Biochemist: The target is a Cupin 2 domain-containing protein from Alteromonadales, possibly just one domain of it, and the binder is a helical miniprotein of 86 residues.

Target sequence: MKVNNLFNPLPTLGDDEHFQTLLKNENVHIERIVSLGHSTADGQWYDQVQDEWVVLLTGAATLAFAEGKTVDMKAGDHIHLPAGCKHKVASTTEKEHSVWLAVHFPPST

Starting binder: DSAERIMEREVERFFRENGLDDPDERELIRDMFRKLLKVFRRERDRESLEEYIEQLMHQARRRFYRPEFYDSLERAFRRLVDELLR

Here is the predicted structure of the unmutated complex.
């Protein structure tokens, strides 16, 4: 077995945030997301079939929801995004990498 | 130019093969193909392009709410890479 670190190495970032699958099976998908000033393009929304629990480990961000609500997140903050909840990343800080850990899992029946 | 024409043909093929008619979904997919073409113009090696396809599929799973088309979409990206590197 191998020990890995979410903060090292960080990916080379282009125009978009970077995704890395850490673990995936039939019950759960765990991924690291890294951004540096990235945001979801105007007019686009995330809209997913699974539930997501996501934590911001470093950096800072603002999430926006289709109903107009926004939520500011700082390092250590986490949120549950139910399946079908339209959201987007309104902004992430340009001052440091924002590292997220996201867990996707089936919604409750 | 010829790379852009190849891309446009593959995009229209994907739309036709999957019966994709929604304008917002079409524009999302077209943007993904444009991003892949942009990477091709900078890096002409298969390994880099295939790594980028993985990033595009991560984005698709979050934005393109049609899981029945994900395998077809990945194949379309790979066909484009095959044609561009020919």
């Amino acid at each position: 077995m191998k020990v890995n670190n979410l903060f090292n190495p960080l990916p080379t970032l282009g125009d978009d945030e970077h995704f890395q699958t850490l673990l995936k099976n039939e019950n759960v998908h765990i991924e690291r997301i890294v951004s540096l000033g990235h945001s979801t393009a105007d007019g686009q929304w995330y809209d997913q079939v699974q539930d997501e629990w996501v934590v911001l480990l470093t950096g800072a961000a603002t999430l926006a929801f289709a109903e107009g609500k926004t939520v500011d997140m700082k390092a250590g903050d986490h949120i549950h995004l139910p399946a079908g909840c339209k959201h987007k990343v309104a902004s992430t800080t340009e001052k440091e990498h924002s590292v997220w850990l996201a867990v996707h899992f089936p919604p409750s029946t | 130019d010829s790379a852009e024409r190849i891309m446009e043909r593959e995009v229209e093929r994907f739309f036709r093969e999957n019966g994709l008619d929604d304008p917002d979904e079409r524009e999302l997919i077209r943007d993904m193909f444009r991003k892949l073409l942009k990477v091709f113009r900078r890096e002409r090696d298969r390994e880099s392009l295939e790594e980028y396809i993985e990033q595009l599929m991560h984005q698709a799973r979050r934005r393109f709410y049609r899981p029945e088309f994900y395998d077809s979409l990945e194949r379309a990206f790979r066909r484009l890479v095959d044609e561009l590197l020919r």

Where is the site?

Structural biologist: It spans target strands carrying His18, Phe19, Thr21, Glu31, Glu52 and His104, and the loops at Asp15–Glu17 and Gln44–Val49. All the structures and binding outcomes here are computed predictions, not measurements. Each mutant alters the binder and is compared with the baseline, the best design so far.

Biochemist: Binder Leu28, in helix 2, has no steady contact. Arg62, in helix 3, forms salt bridges with target Glu31 and Glu52, hydrogen-bonds to Gln48, His104 and the Asp47 backbone, and lies against Phe19 and Tyr46. Loop residue Tyr65 rests on target Asp47–Val49. Gain, loss or no change from p.Leu28Pro + p.Arg62Tyr + p.Tyr65Leu?

Structural biologist: A predicted loss, with no reliable binding pose. Proline can disrupt a helix and tyrosine cannot form salt bridges, but the mutations' effects are inseparable here.

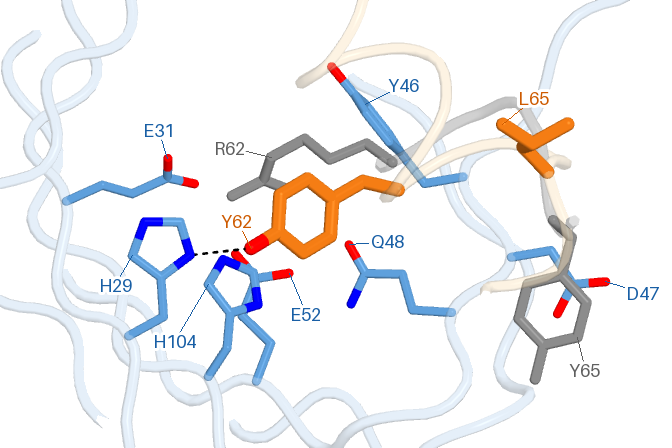
Close-up of p.Arg62Tyr + p.Tyr65Leu, with old side chains gray, new ones orange and target residues, including Glu31, Asp47 and Glu52, blue. Each close-up shows one of several predicted models, with close polar atoms joined by dashes; some don't hold up in repeat predictions, and the text doesn't count them.

Biochemist: Binder His58, in helix 3, touches target Phe19 and hydrogen-bonds to Thr21 and Glu31. Does p.His58Ser + p.Arg62Phe, which also replaces the salt-bridging arginine, leave binding unchanged?

Structural biologist: No, predicted binding goes down, and the binder's placement is uncertain. Serine is short and phenylalanine uncharged, so either could undo the contacts around target Glu31.

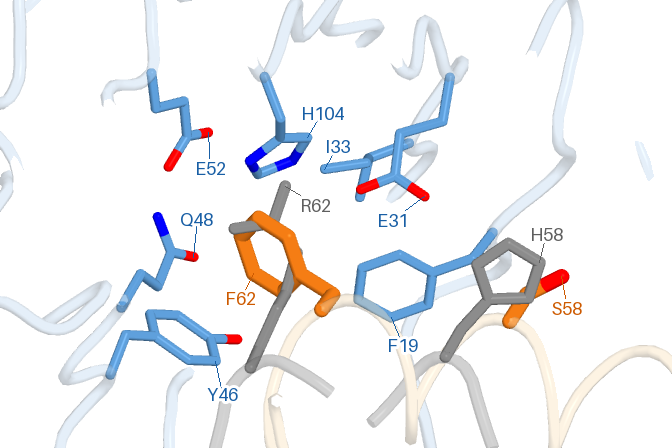
p.His58Ser + p.Arg62Phe with target Phe19, Glu31 and Glu52.

Biochemist: Binder Lys38, in helix 2, pairs with target Asp15, His58 has those hydrogen bonds, and Val81 in helix 4 has no steady partner. p.Lys38Arg + p.His58Leu + p.Val81Ala: keep or toss?

Structural biologist: Either; predicted binding is about the same, so the baseline stays. Arg38 retains the salt bridge, and Leu58 touches target Phe19 without the hydrogen bonds. Small effects could be cancelling.

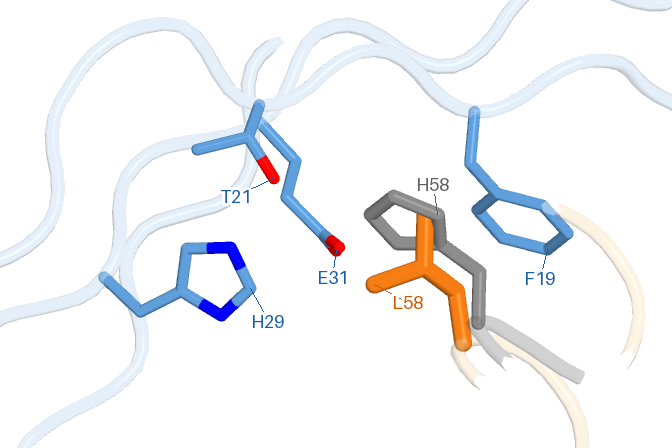
p.His58Leu with target Phe19, Thr21 and Glu31.

Biochemist: Binder Arg63, in helix 3, hydrogen-bonds to target Gln44 and leans on Tyr46. Will p.Arg63Leu let the binder engage more strongly?

Structural biologist: Yes, more strongly in the prediction, and this becomes the baseline. Leucine sits against both target residues. Nonpolar packing beside the aromatic ring is probably worth more than the lost hydrogen bond.

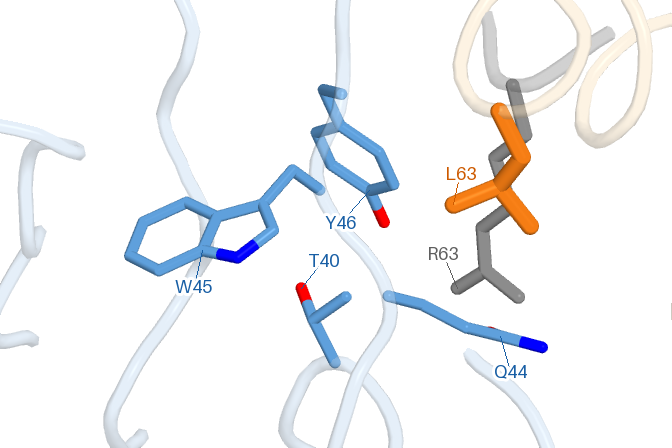
p.Arg63Leu with target Gln44, Trp45 and Tyr46.

Biochemist: Binder Arg62 still bridges target Glu31 and Glu52. How would you characterise the impact of p.Arg62Glu on the bound state?

Structural biologist: The modelled bound state is greatly destabilised, with no dependable pose. A negative charge facing those glutamates would be expected to turn attraction into repulsion.

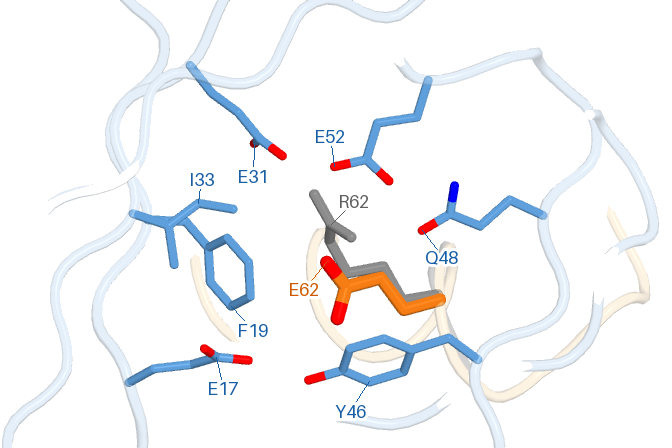
p.Arg62Glu laid onto the earlier design's pose, with target Phe19, Glu31 and Glu52.

Biochemist: Binder Arg61, in helix 3, lies near the like charge of target Lys24. Gain, loss or no change from p.Arg61Leu?

Structural biologist: Essentially no predicted change, so it is not adopted. Leucine only grazes target Gln48. The repulsion it removes was probably weak, as is common where water screens the charges.

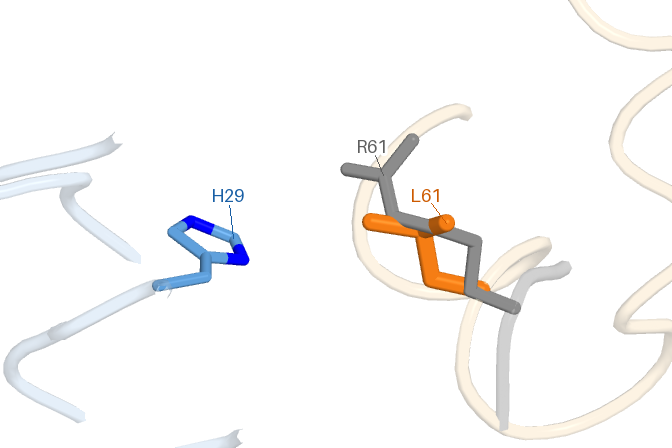
p.Arg61Leu with target His29.

Biochemist: Besides its salt bridges, binder Arg62 touches the rings of target Phe19 and Tyr46. Does p.Arg62Tyr alone leave binding unchanged?

Structural biologist: No, predicted binding goes far down, and no convincing pose emerges. An aromatic ring and a hydroxyl apparently cannot replace arginine's charge and spread of hydrogen bonds.

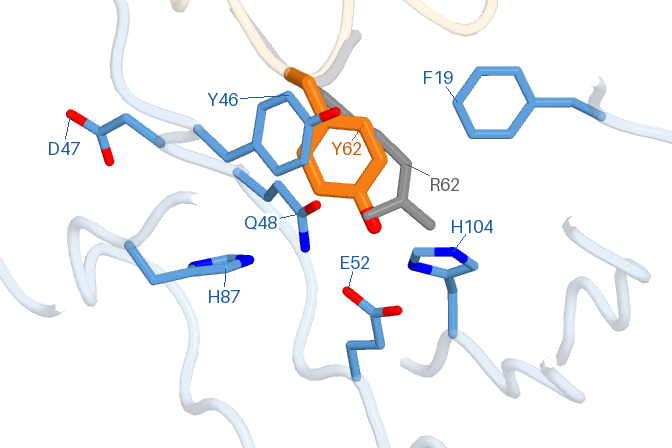
p.Arg62Tyr laid onto the earlier design's pose, with target Phe19, Tyr46, Glu52 and His104.

Biochemist: Binder Lys35, in helix 2, pairs with target Asp16, while Gln59 in helix 3 brushes Asp16 and Phe19. p.Lys35Arg + p.Gln59Leu: keep or toss?

Structural biologist: Keep; predicted binding improves, giving a new baseline. Arg35 preserves the salt bridge, and Leu59 lightly touches target Phe19 and Tyr46. Elsewhere, binder Leu28 meets target Gln44, binder Asp31 hydrogen-bonds to that same glutamine, and binder Arg42 pairs with target Asp15. Helix 2 may be seated better, though neither mutation can take the credit alone.

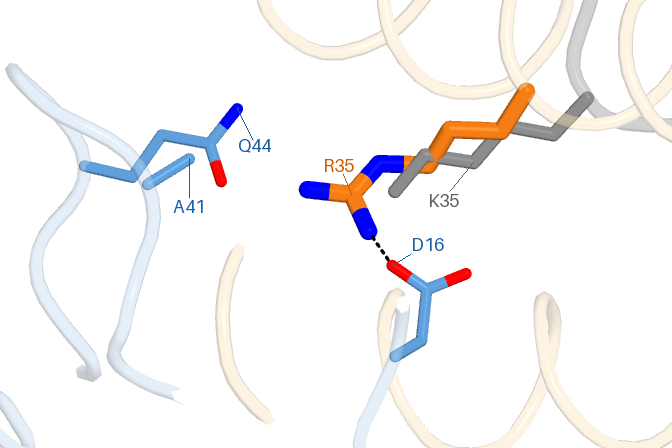
p.Lys35Arg with target Asp16, Ala41 and Gln44.

Biochemist: Take that hydrogen bond from binder Asp31 to target Gln44. Will p.Asp31Asn let the binder engage more strongly?

Structural biologist: No, less strongly by prediction, so aspartate stays. Asparagine holds no steady contact despite its similar size. The charged carboxylate is probably the better acceptor for the glutamine's amide.

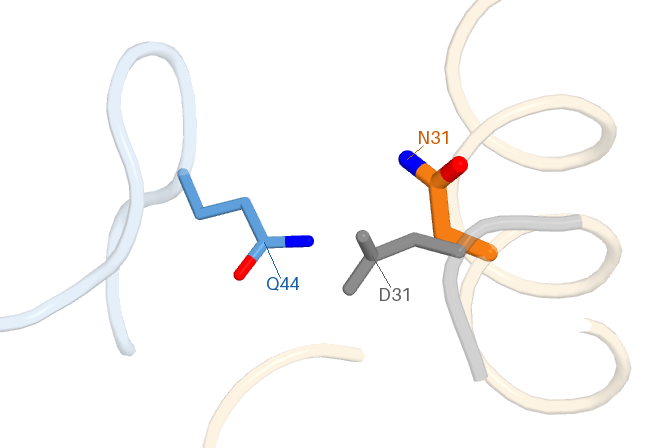
p.Asp31Asn with target Gln44.

Biochemist: Binder Gln55, in helix 3, touches target His18 and hydrogen-bonds to the Phe19 backbone. Binder Asp31 holds target Gln44, and Arg62 the two glutamates. What does p.Asp31Ser + p.Gln55Phe + p.Arg62Val do to the bound state?

Structural biologist: It is predicted to be severely destabilised, without a trustworthy pose. Losing the arginine could be enough, so this says little about the other two mutations.

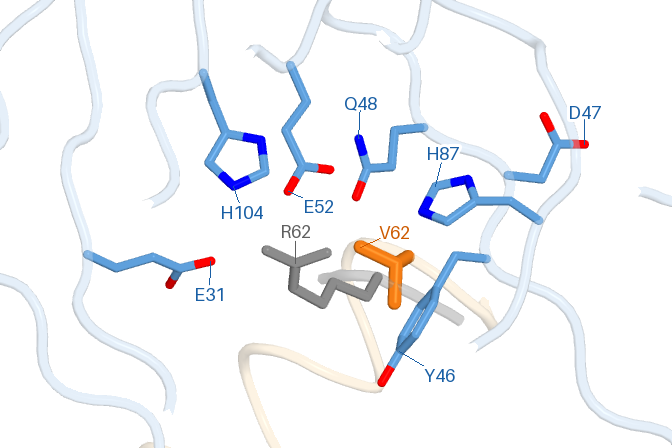
p.Arg62Val with target Glu31, Tyr46, Glu52 and His104.

Biochemist: Binder Arg62 combines packing on target Phe19 and Tyr46 with its polar contacts. Gain, loss or no change from p.Arg62Leu?

Structural biologist: A large predicted loss, again with no settled pose. Leucine can pack but offers the target's glutamates nothing. With glutamate and tyrosine faring as badly, the position seems to need a long, positive hydrogen-bond donor.

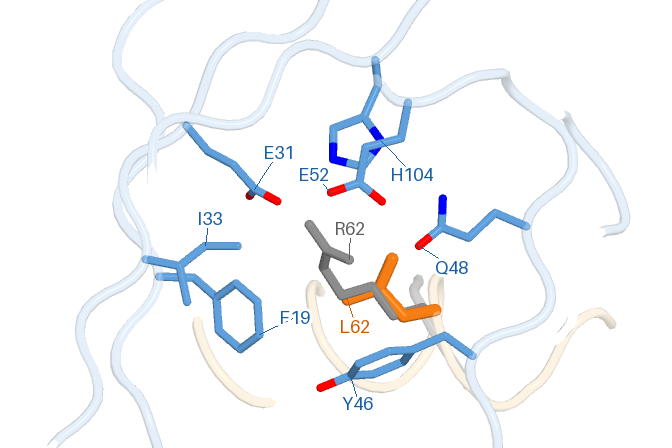
p.Arg62Leu with target Phe19, Glu31 and Glu52.

Biochemist: Binder His58 now touches target Phe19 and Thr21 and hydrogen-bonds to Glu31. Does p.His58Leu by itself leave binding unchanged?

Structural biologist: No, predicted binding goes up, and it joins the baseline. Leu58 lies against target Phe19, and binder Leu59 settles onto Phe19 and Tyr46. A continuous nonpolar patch plausibly outweighs the hydrogen bond. The earlier neutral mutant with Leu58 lacked Leu59 and Leu63 and carried other mutations, so context may matter.

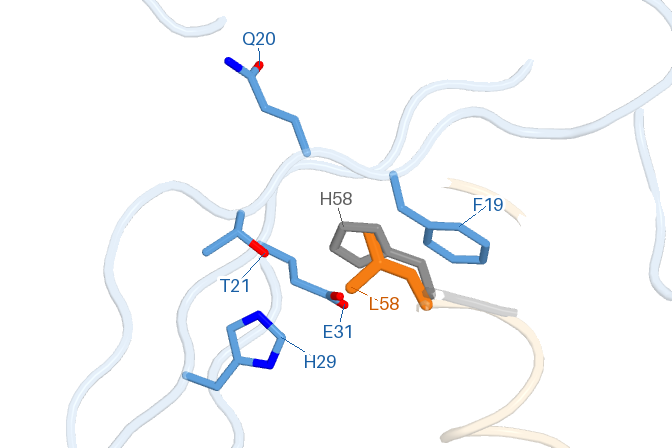
p.His58Leu with target Phe19, Gln20, Thr21 and Glu31.

Biochemist: Binder Asp31 still hydrogen-bonds to target Gln44. p.Asp31Ala: keep or toss?

Structural biologist: Toss; predicted binding worsens. Alanine scarcely reaches the glutamine and has no side-chain acceptor. As with asparagine, losing that hydrogen bond is the likely cost.

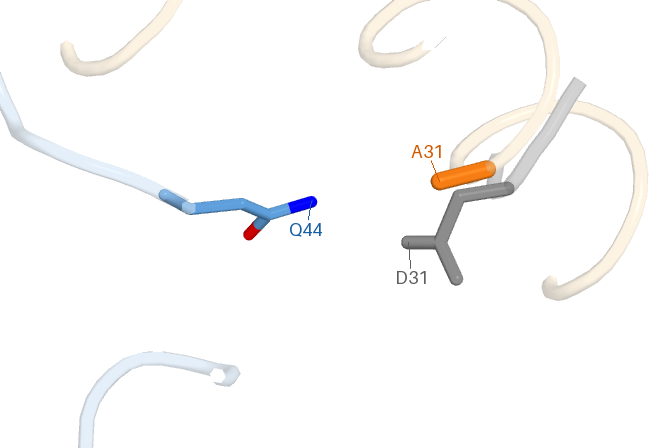
p.Asp31Ala with target Gln44.

Biochemist: Binder Glu43, in a loop, has no steady contact, and Arg61 remains near target Lys24. Will p.Glu43Asn + p.Arg61Glu let the binder engage more strongly?

Structural biologist: No, about as strongly in the model, so the baseline stands. Asn43 stays clear of the target, and Glu61 forms a salt bridge with Lys24. Binder Arg62, however, loses its hydrogen bond to target Gln48 and its salt bridge with Glu52, which may offset any benefit.

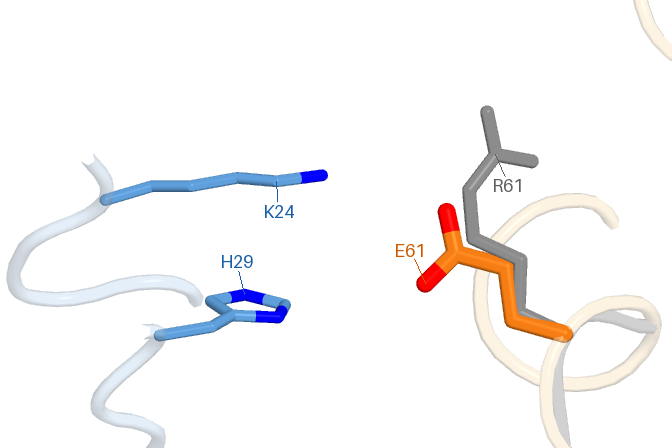
p.Arg61Glu with target Lys24 and His29.

Biochemist: Binder Leu58 rests on target Phe19, and Leu63 on Gln44 and Tyr46. How would you characterise the impact of p.Leu58Tyr + p.Leu63Ile?

Structural biologist: The predicted bound state is destabilised, so both leucines stay. Tyr58 touches target Phe19 and Gln20 and hydrogen-bonds to Thr21, while Ile63 keeps leucine's partners. But binder Leu59 loses its packing on Phe19 and Tyr46. Either the bulky ring or isoleucine's branching might disturb that patch.

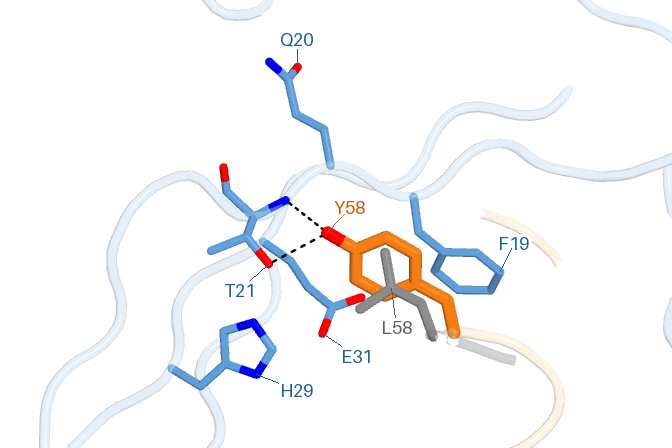
p.Leu58Tyr with target Phe19, Gln20 and Thr21.

Biochemist: Binder Gln55 lies against target His18 and Phe19 and hydrogen-bonds to the Phe19 backbone. Gain, loss or no change from p.Gln55Asn?

Structural biologist: A predicted gain, which is carried forward. Asparagine hydrogen-bonds to the backbone of both target Glu17 and Phe19, and binder Tyr52 comes to rest on target Asp16. The shorter amide probably fits this stretch of backbone better, with less flexibility to give up.

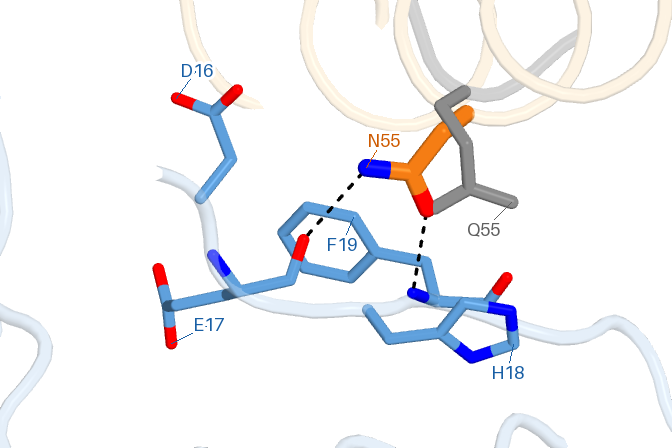
p.Gln55Asn with target Asp16, Glu17, His18 and Phe19.

Biochemist: Binder Phe33, in helix 2, has no steady contact, Arg61 is near target Lys24, and Tyr65 touches target Val49. Does p.Phe33His + p.Arg61Glu + p.Tyr65Arg leave binding unchanged?

Structural biologist: No, predicted binding goes up, and all three enter the baseline. Arg65 lies along target Asp47 and Val49 and forms a salt bridge with Asp47. Glu61 only skims target Lys24, His29 and Gln48, and His33 has no steady partner. Binder Arg35 gains a hydrogen bond to target Gln44 and Pro67 meets Val49, while Arg62 again loses its bonds to Gln48 and Glu52. The new salt bridge is a plausible cause, but no mutant isolates it.

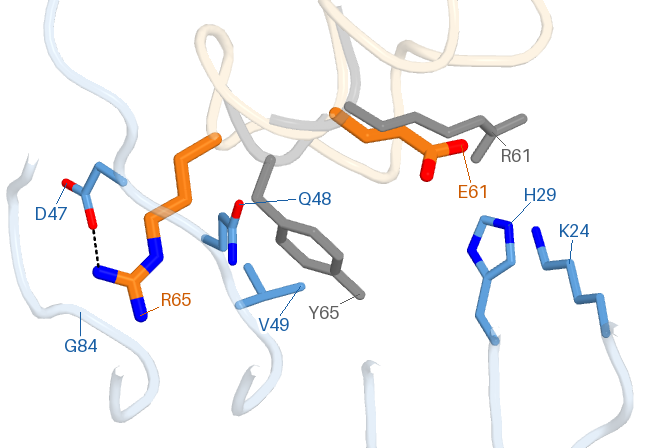
p.Arg61Glu + p.Tyr65Arg with target Lys24, His29, Asp47 and Val49.

Biochemist: Binder Leu28 just brushes target Gln44, and Pro67 in helix 4 sits on target Val49. p.Leu28Val + p.Pro67Val: keep or toss?

Structural biologist: Either; predicted binding is little affected, and the baseline is retained. Each valine lightly touches the same partner. Binder Arg62 regains target Glu52 while Arg35 loses Gln44, among other shifts that may balance out.

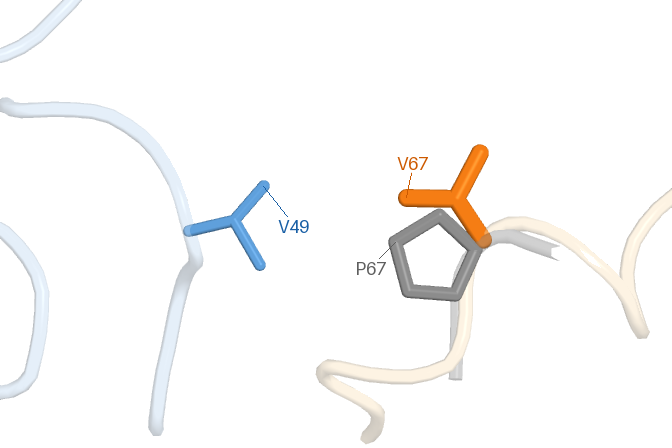
p.Pro67Val with target Val49.

Biochemist: Which design comes out best overall?

Structural biologist: The one carrying p.Phe33His + p.Lys35Arg + p.Gln55Asn + p.His58Leu + p.Gln59Leu + p.Arg61Glu + p.Arg63Leu + p.Tyr65Arg. Its predicted binding is far better than the starting design's, and its interface is modelled with confidence.

Final binder: DSAERIMEREVERFFRENGLDDPDERELIRDMHRRLLKVFRRERDRESLEEYIENLMLLAERLFRRPEFYDSLERAFRRLVDELLR

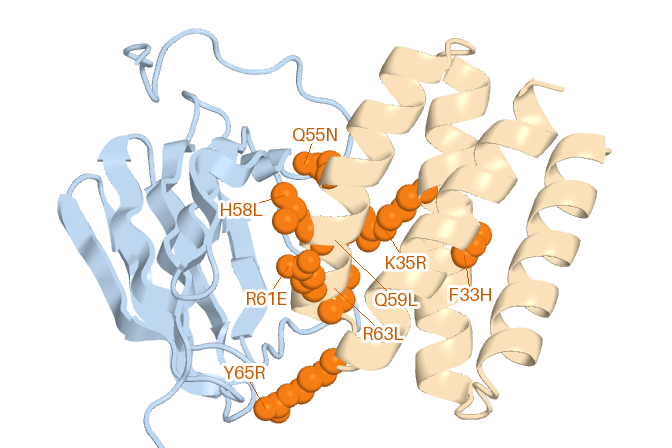
The whole final complex, with the target pale blue, the binder pale orange and side chains that differ from the start as orange spheres.

Biochemist: So what does this target want from a binder?

Structural biologist: Above all, the predictions favor arginine at binder position 62, reaching target Glu31 and His104 between Phe19 and Tyr46. Around it they favor leucines at 58, 59 and 63 to cover those two rings. They also favor asparagine at 55 for the target backbone at Glu17 and Phe19, and aspartate at binder position 31 for target Gln44.

In the best model, positive side chains at 35, 38 and 65 meet target Asp16, Asp15 and Asp47, respectively, though none is tested alone. Position 61 appears tolerant, and valines at 28 and 67 make little difference.

The predictions argue against acidic, aromatic or aliphatic replacements for Arg62, against removing the carboxylate of binder Asp31, and against combining tyrosine at 58 with isoleucine at 63. They favor an added hydrogen bond or salt bridge mainly when the neighbouring nonpolar packing survives it.